Substitutions in an antibody Fv against a Rhodospirillales PAS domain-containing protein

Target sequence: MVVARKRPWGTGGDRQKQMCNGDDVLPRLQSPLHLEAYKYWRSKKSGDLLPGRDAIDPLELPSVLPWLNLVDVVRDGKKYRFRHRLIGTGIVERFGRDATGAWFEDIYDPAVTDAQVKSLMALVESRQAELALTPMPIAEKNFMTYQRLAMPLASDGITVDMIMIVIDFDEQRMT

Starting Fv: VH: QVQLKQSGPGLVQPGGSLSITCTVSGFSLEEYIFHWVRQSPGKGLEWLGVISDAGRIRYNTPFTSRLSINKDNSKSQVFFKMNSLQSNDTAIYYCARDAHGFSLLIAYWGQGTLVTVSA VL: DIQMTQSPVILSVSPGERVSFSCRASQSIQESLHWYQQRTNGSPRLLIKYISYLASGIPSRFSGSGSGTDFTLSINSVESEDIADYYCQQVYTLPLTFGAGTKLELK

Co-folded model of the target and the binder:
């Protein structure tokens, strides 16, 4: 017997869902990739100060690197702009696109990604890590979601200027 | 166009030292991770070490005491030095760059430098 | 260190045949497995990344499969230009390690 739930998202057309943030992230992590990345990021904090990009050493995270996305946060007046600083090769292959160096407004349709971008803006303001369900940004696969772990970085310890994102594509967690 | 050009072949006496310069073009050296790999009939392809974009270095354990990797971003050069060479160090030595920066996917290789340790 | 074991050492095939190369890791490396092609007198060339994704410019007759510890490279119809040595490599942990290679030759 099949129960037809046509819209499991039921969120007024918004399929981005925050699962948890801040201190609730660690106990909710199920992905080995997310666990390794989160503990690493936490180990680089100094008290309440966020780690900068320069504290993140790729040679300490070999298994995480293919699934890592670094996003620049640039302030333009009272608005934020986001740019892909780096997209891991595993992500590039799953998305079919290497958007390294591209600004979000140049490559994403705001009607499709608005909630995902608003989630990142909220993270910049809260300075807290976030675990979320995020729709695939590819039209043919947009009905699928993945778990996104996002962790703020700040070169001065306070003002978020980059977001470290780790994506888990494990199919058991994508539904 | 990404290019990695290595200094020419070497003949080294037992106990001597080897220096190779890898000169790069078509990209900014400070944005990428660089590897050194050698290839010999006895051991095949063997990873020797790596220097990160930020200049942090890791060596394969057997080479730690005699291998030095450095770079000069302003000259677009990566340097390899190995001391105390023996006959089993005869190999082709490669410099190589990662694919995307901040990755361990080795995608671009130099032409190789044949190093012969004479008896 | 993670050992990468390739078999067989040599594959001898006729043009047009399907061929498979085996690579086994001494522990799980998840998806962190690459394949390289090296022709005589050439540098290694990235062939397949992350088990199954073709590198830029690689013909579709090449494919990769596997998971965890057991991996396969396949050529579905061998051409004369495919005569080379083939290496697998893990990038799951340092030190990075390669298999000993499989030589492909024509009968």
């Amino acid at each position: 017997m099949v129960v037809a739930r046509k819209r499991p998202w039921g969120t007024g057309g918004d399929r981005q869902k925050q699962m948890c943030n801040g201190d609730d992230v660690l106990p909710r992590l199920q992905s080995p990739l997310h666990l390794e990345a989160y503990k690493y990021w936490r180990s680089k904090k100094s008290g309440d100060l966020l780690p900068g990009r320069d504290a993140i050493d790729p040679l300490e995270l070999p298994s995480v690197l293919p699934w890592l996305n670094l996003v620049d946060v640039v302030r333009d007046g009272k608005k934020y702009r986001f740019r892909h600083r780096l997209i891991g090769t595993g992500i590039v292959e799953r998305f079919g696109r290497d958007a390294t160096g591209a600004w979000f407004e140049d490559i994403y349709d705001p009607a499709v990604t608005d909630a995902q971008v608003k989630s990142l803006m909220a993270l910049v303001e809260s300075r807290q890590a976030e675990l979320a369900l995020t729709p695939m940004p590819i039209a043919e696969k947009n009905f699928m979601t993945y778990q996104r772990l996002a962790m703020p970085l700040a070169s001065d310890g306070i003002t978020v200027d980059m977001i470290m994102i780790v994506i888990d594509f494990d199919e058991q967690r994508m539904t | 166009q990404v290019q990695l050009k290595q200094s020419g072949p070497g003949l080294v006496q037992p106990g001597g030292s080897l220096s190779i310069t890898c000169t790069v073009s078509g990209f900014s050296l400070e944005e990428y991770i660089f590897h050194w790999v050698r290839q010999s009939p006895g051991k095949g392809l063997e990873w020797l070490g790596v220097i990160s974009d930020a200049g942090r270095i890791r060596y394969n354990t057997p080479f730690t005491s005699r291998l030095s990797i450095n770079k000069d971003n302003s000259k677009s050069q990566v340097f390899f030095k190995m001391n105390s060479l023996q006959s089993n160090d005869t190999a082709i030595y490669y410099c190589a760059r990662d694919a995307h920066g901040f990755s361990l996917l080795i995608a671009y290789w130099g032409q190789g430098t044949l190093v012969t340790v004479s008896a | 260190d993670i050992q990468m074991t390739q078999s067989p050492v040599i594959l001898s095939v006729s043009p047009g045949e399907r061929v498979s190369f085996s690579c086994r890791a001494s522990q799980s490396i998840q998806e962190s497995l690459h394949w390289y092609q090296q022709r005589t007198n050439g540098s290694p060339r990235l062939l397949i990344k992350y088990i199954s994704y073709l590198a830029s410019g690689i013909p579709s007759r090449f494919s990769g499969s596997g998971s965890g510890t057991d991996f396969t490279l396949s050529i579905n119809s061998v051409e004369s230009e495919d005569i080379a040595d083939y290496y697998c490599q893990q990038v799951y942990t340092l030190p990075l390690t390669f298999g000993a290679g499989t030589k492909l030759e024509l009968k």

The site comprised helical target residues R53, D54, P58, L59, P62, S63, L65, T89, E93 and R94, strand residues L68, L70, R85 and L86, and loop residues I56, D57, P66, W67 and D98. It mixed a hydrophobic patch of leucines and prolines with charged and polar groups. Antibody residues are marked HC (heavy chain) or LC (light chain), numbered sequentially along each chain; unmarked residues belong to the target.

All structures and binding outcomes were computed, and none was measured. Each design was built on and compared with the template, the best sequence up to that point.

Design 1. HC V50->F was predicted to be strongly deleterious. The small valine in CDR-H2 had rested against target L59. With phenylalanine the complex could not be modelled reliably, so its new contacts were unknown. A ring may have been too bulky for a space that suited valine.

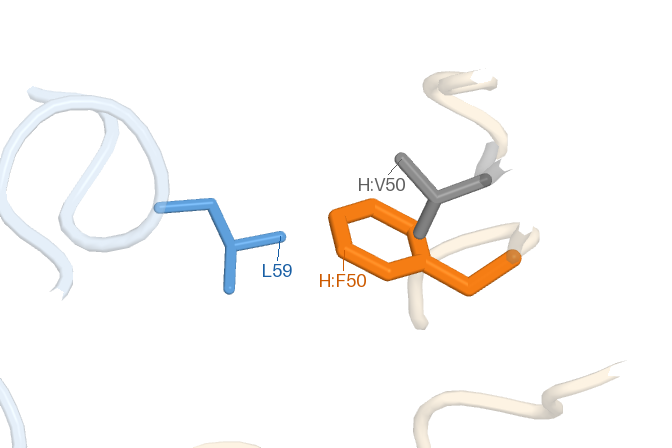
HC V50->F beside target L59, with the old side chain in gray, the new one in orange and target residues in blue. Throughout, dashed lines are the polar contacts of just the one model drawn; the text follows the consensus of the predictions, so the two can differ.

Design 2. HC L104->I gave a large predicted loss. This CDR-H3 leucine had lain against target P62 and L65, and its isomer yielded no dependable binding arrangement. Isoleucine is similarly hydrophobic but branches closer to the backbone, which suggested that shape mattered here.

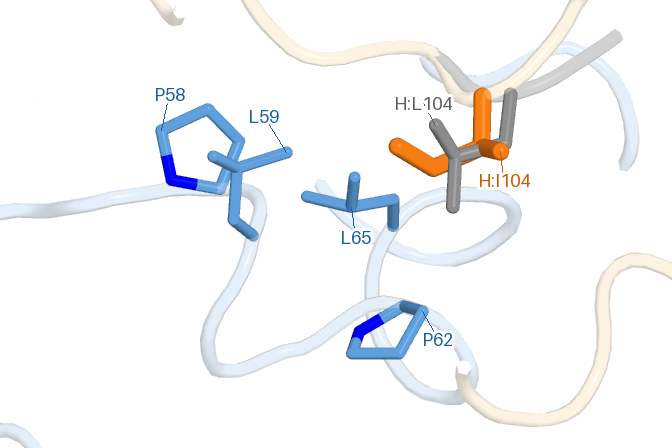
HC L104->I with target P58, L59, P62 and L65.

Design 3. With LC Y92->L, computed binding went down sharply. The CDR-L3 tyrosine had contacted target S63, whereas the leucine design could not be placed with confidence. A broad ring may have covered this part of the helix better than a shorter, branched side chain.

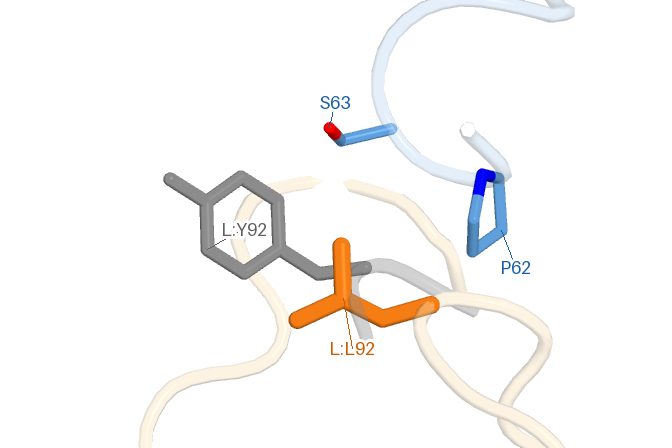
LC Y92->L with target P62 and S63.

Design 4. LC K49->N was predicted to be damaging. The framework lysine had lain along target E93 and formed a salt bridge with it. The new structure was uncertain, but asparagine, being shorter and uncharged, could not have reproduced that ion pair.

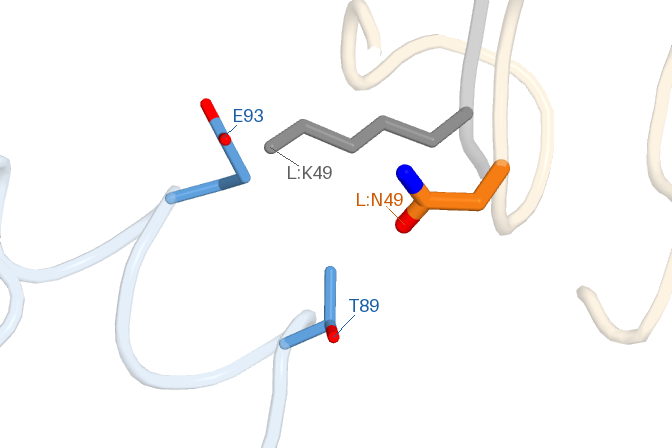
LC K49->N with target T89 and E93.

Design 5. HC R56->H produced a predicted loss. In CDR-H2, the arginine had hydrogen-bonded to the backbone of target D54 and had both leaned on and ion-paired with D57. No trustworthy complex emerged with histidine, which probably lacked the reach and steady positive charge suited to this acidic spot.

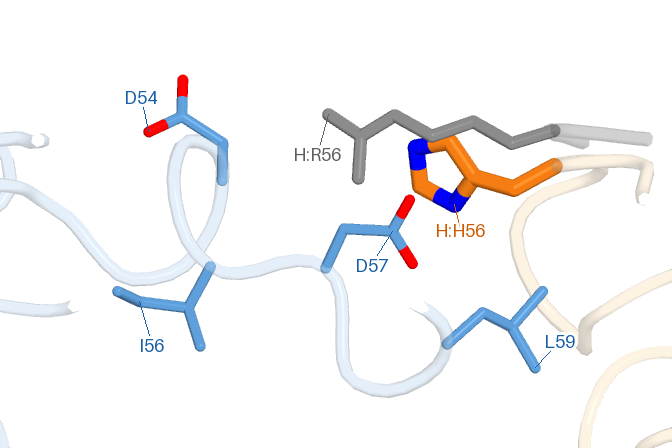
HC R56->H with target D54, I56, D57 and L59.

Design 6. LC L94->F was predicted to be beneficial. The CDR-L3 leucine had only grazed target L59, while phenylalanine sat against both L59 and P62, apparently filling spare room beside these nonpolar residues. Elsewhere, HC S103 gained a hydrogen bond to T89 as LC Y50 lost one, and HC I33 lost contact with P58. This design became the template.

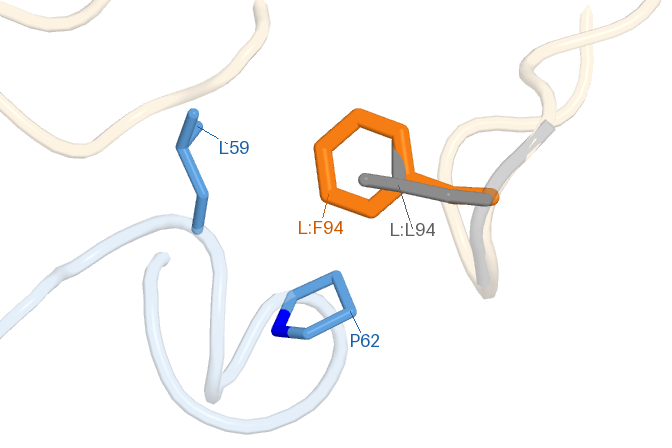
LC L94->F with target L59 and P62.

Design 7. For LC Y53->R, the predicted loss was large. The CDR-L2 tyrosine had rested on target E93 and hydrogen-bonded to R94. The arginine design had no reliable structure. Although arginine might have paired with E93, it removed the ring and would have brought a positive charge near R94.

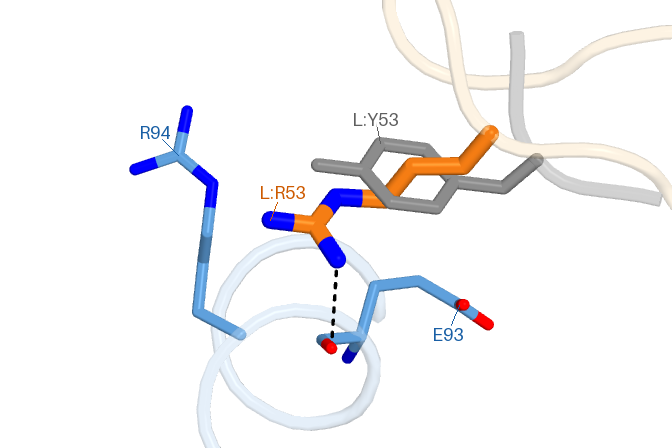
LC Y53->R with target E93 and R94.

Design 8. HC R56->I was predicted to be severely damaging. Arginine's contacts with target D54 and D57 gave way to an uncertain complex. An isoleucine side chain offers neither charge nor hydrogen bonds. Together with design 5, this suggested a need for a long, positively charged donor.

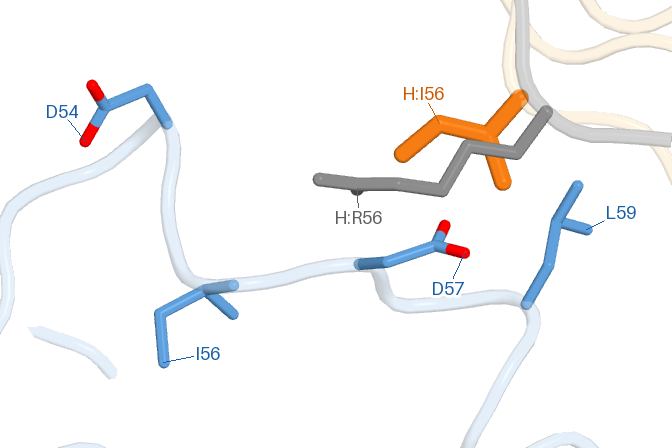
HC R56->I with target D54, I56, D57 and L59.

Design 9. Computed binding fell steeply with LC Y53->I. Tyrosine had engaged target E93 and R94, but the isoleucine design could not be positioned convincingly. Charge repulsion could not explain both this result and design 7, so the loss of the flat ring and its hydroxyl was the likelier shared cause.

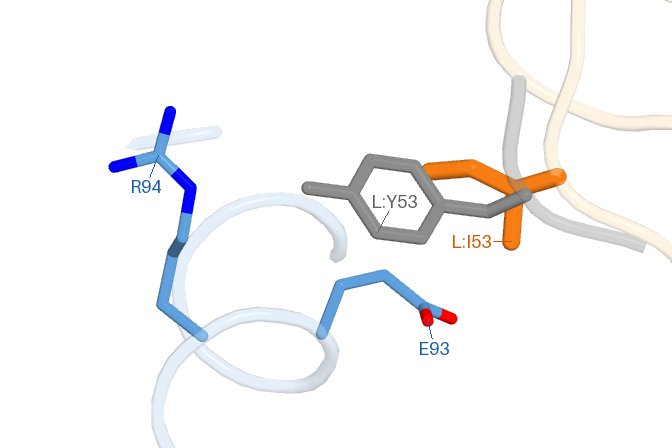
LC Y53->I with target E93 and R94.

Design 10. HC S103->D gave a predicted gain. The CDR-H3 serine had made a hydrogen bond to target T89. Aspartate kept such a bond, added one to the T89 backbone and touched L65. Its two acceptor oxygens plausibly anchored the loop more firmly. The substitution was carried forward.

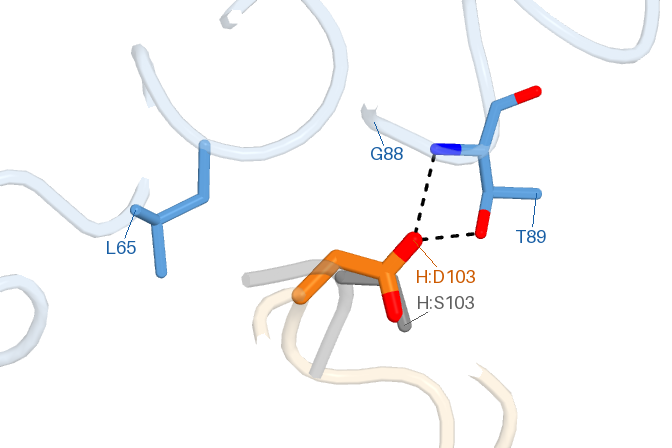
HC S103->D with target L65, G88 and T89.

Design 11. HC A54->R was predicted to be neutral. The CDR-H2 alanine had made no consistent contact. Arginine formed a salt bridge with target D54 and lay against R53, but it also sat close to the positive charges of R53 and R85. Attraction and repulsion may have cancelled, and the template kept alanine.

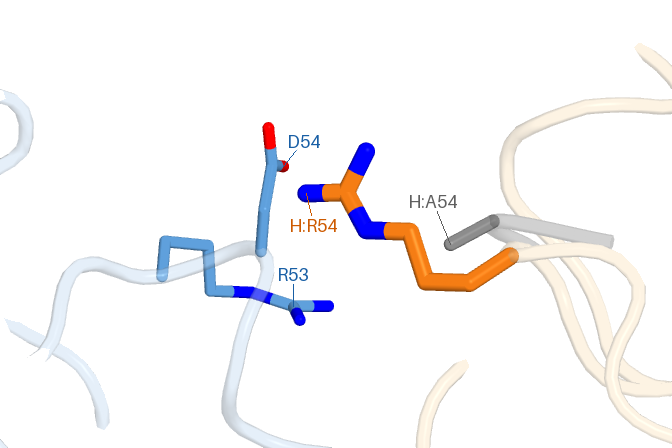
HC A54->R with target R53 and D54.

Design 12. With HC F102->W, computed binding went up. The CDR-H3 phenylalanine had nestled among target P58, L65, L68 and L86. Tryptophan retained these partners and also reached I56 and L70, although HC D103 no longer touched L65. The larger ring seemed to fill the hydrophobic pocket more completely, and it entered the template.

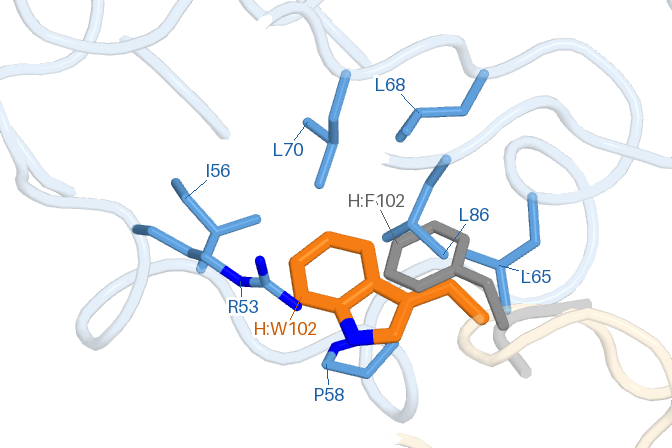
HC F102->W with target R53, I56, P58, L65, L68, L70 and L86.

Design 13. HC V50->W was predicted to be highly deleterious. Valine had contacted target L59; tryptophan reached P58 as well, but the Fv shifted on the target. Salt bridges appeared between HC E31 and R83 and between HC R58 and D57, and HC A54 met D54. Meanwhile, HC I33 parted from P58, HC S52 from L59 and HC L104 from P62. As in design 1, bulk was the probable problem, and the new contacts apparently could not repay the disturbed fit.

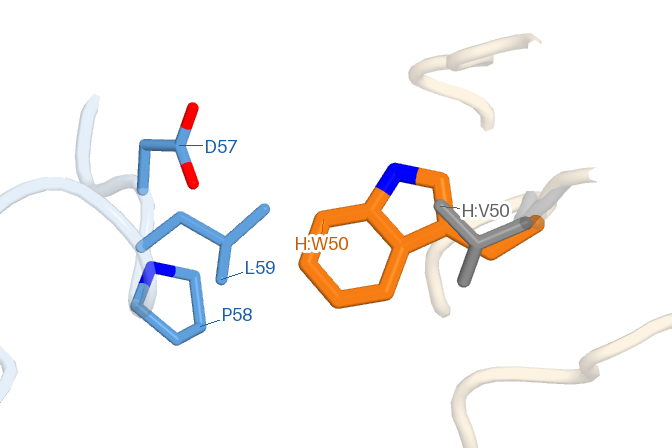
HC V50->W with target D57, P58 and L59, the old binder overlaid on the new pose.

Design 14. HC R58->K, HC G101->E, HC I106->P and LC V91->T together were predicted to be advantageous. In CDR-H2, HC K58 lay against target L59, replacing arginine's hydrogen bond to that residue's backbone. In CDR-H3, HC G101 had scarcely reached L86, whereas glutamate rested on it and formed a salt bridge with R85. HC position 106 had no consistent contact before or after, and LC position 91 still only brushed P62. HC D103 lost its bond to the T89 backbone, and HC L105 lost contact with T89. The new ion pair was a plausible contributor, but no substitution was tested alone. All four were retained.

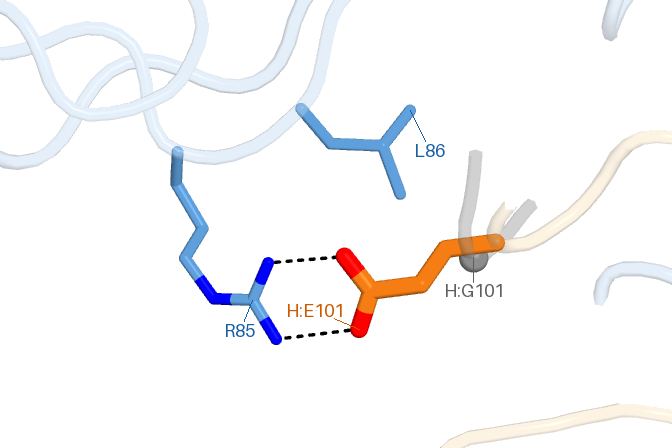
HC G101->E with target R85 and L86.

Design 14 was the best overall, with a confidently modelled interface and a large predicted gain over the start. It combined its own four substitutions with LC L94->F, HC S103->D and HC F102->W.

Final Fv: VH: QVQLKQSGPGLVQPGGSLSITCTVSGFSLEEYIFHWVRQSPGKGLEWLGVISDAGRIKYNTPFTSRLSINKDNSKSQVFFKMNSLQSNDTAIYYCARDAHEWDLLPAYWGQGTLVTVSA VL: DIQMTQSPVILSVSPGERVSFSCRASQSIQESLHWYQQRTNGSPRLLIKYISYLASGIPSRFSGSGSGTDFTLSINSVESEDIADYYCQQTYTFPLTFGAGTKLELK

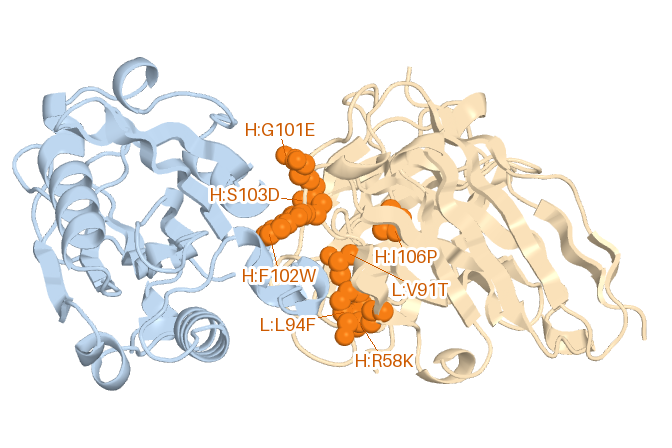
The whole final complex, with the target in pale blue, the binder in pale orange and side chains that differ from the start as orange spheres.

For this target, the predictions favored large aromatics where there was room: tryptophan at HC 102, in the pocket lined by I56, P58, L65, L68, L70 and L86, and phenylalanine at LC 94, over L59 and P62. Nearby, they favored a small valine at HC 50 against L59 and leucine at HC 104 against P62 and L65.

Among the polar contacts, the preferred residues were arginine at HC 56 for D54 and D57, aspartate at HC 103 for T89, and tyrosines at LC 53 and LC 92 for E93 and S63. Lysine outperformed asparagine at LC 49, although its salt bridge was absent from the final model. Glutamate at HC 101, facing R85, was supported only as part of a group.

The predictions argued against aromatic bulk at HC 50, isoleucine at HC 104, and giving up the HC 56 arginine or either of those tyrosines. A positive charge added near R53 and R85 brought no predicted benefit, even with a new salt bridge.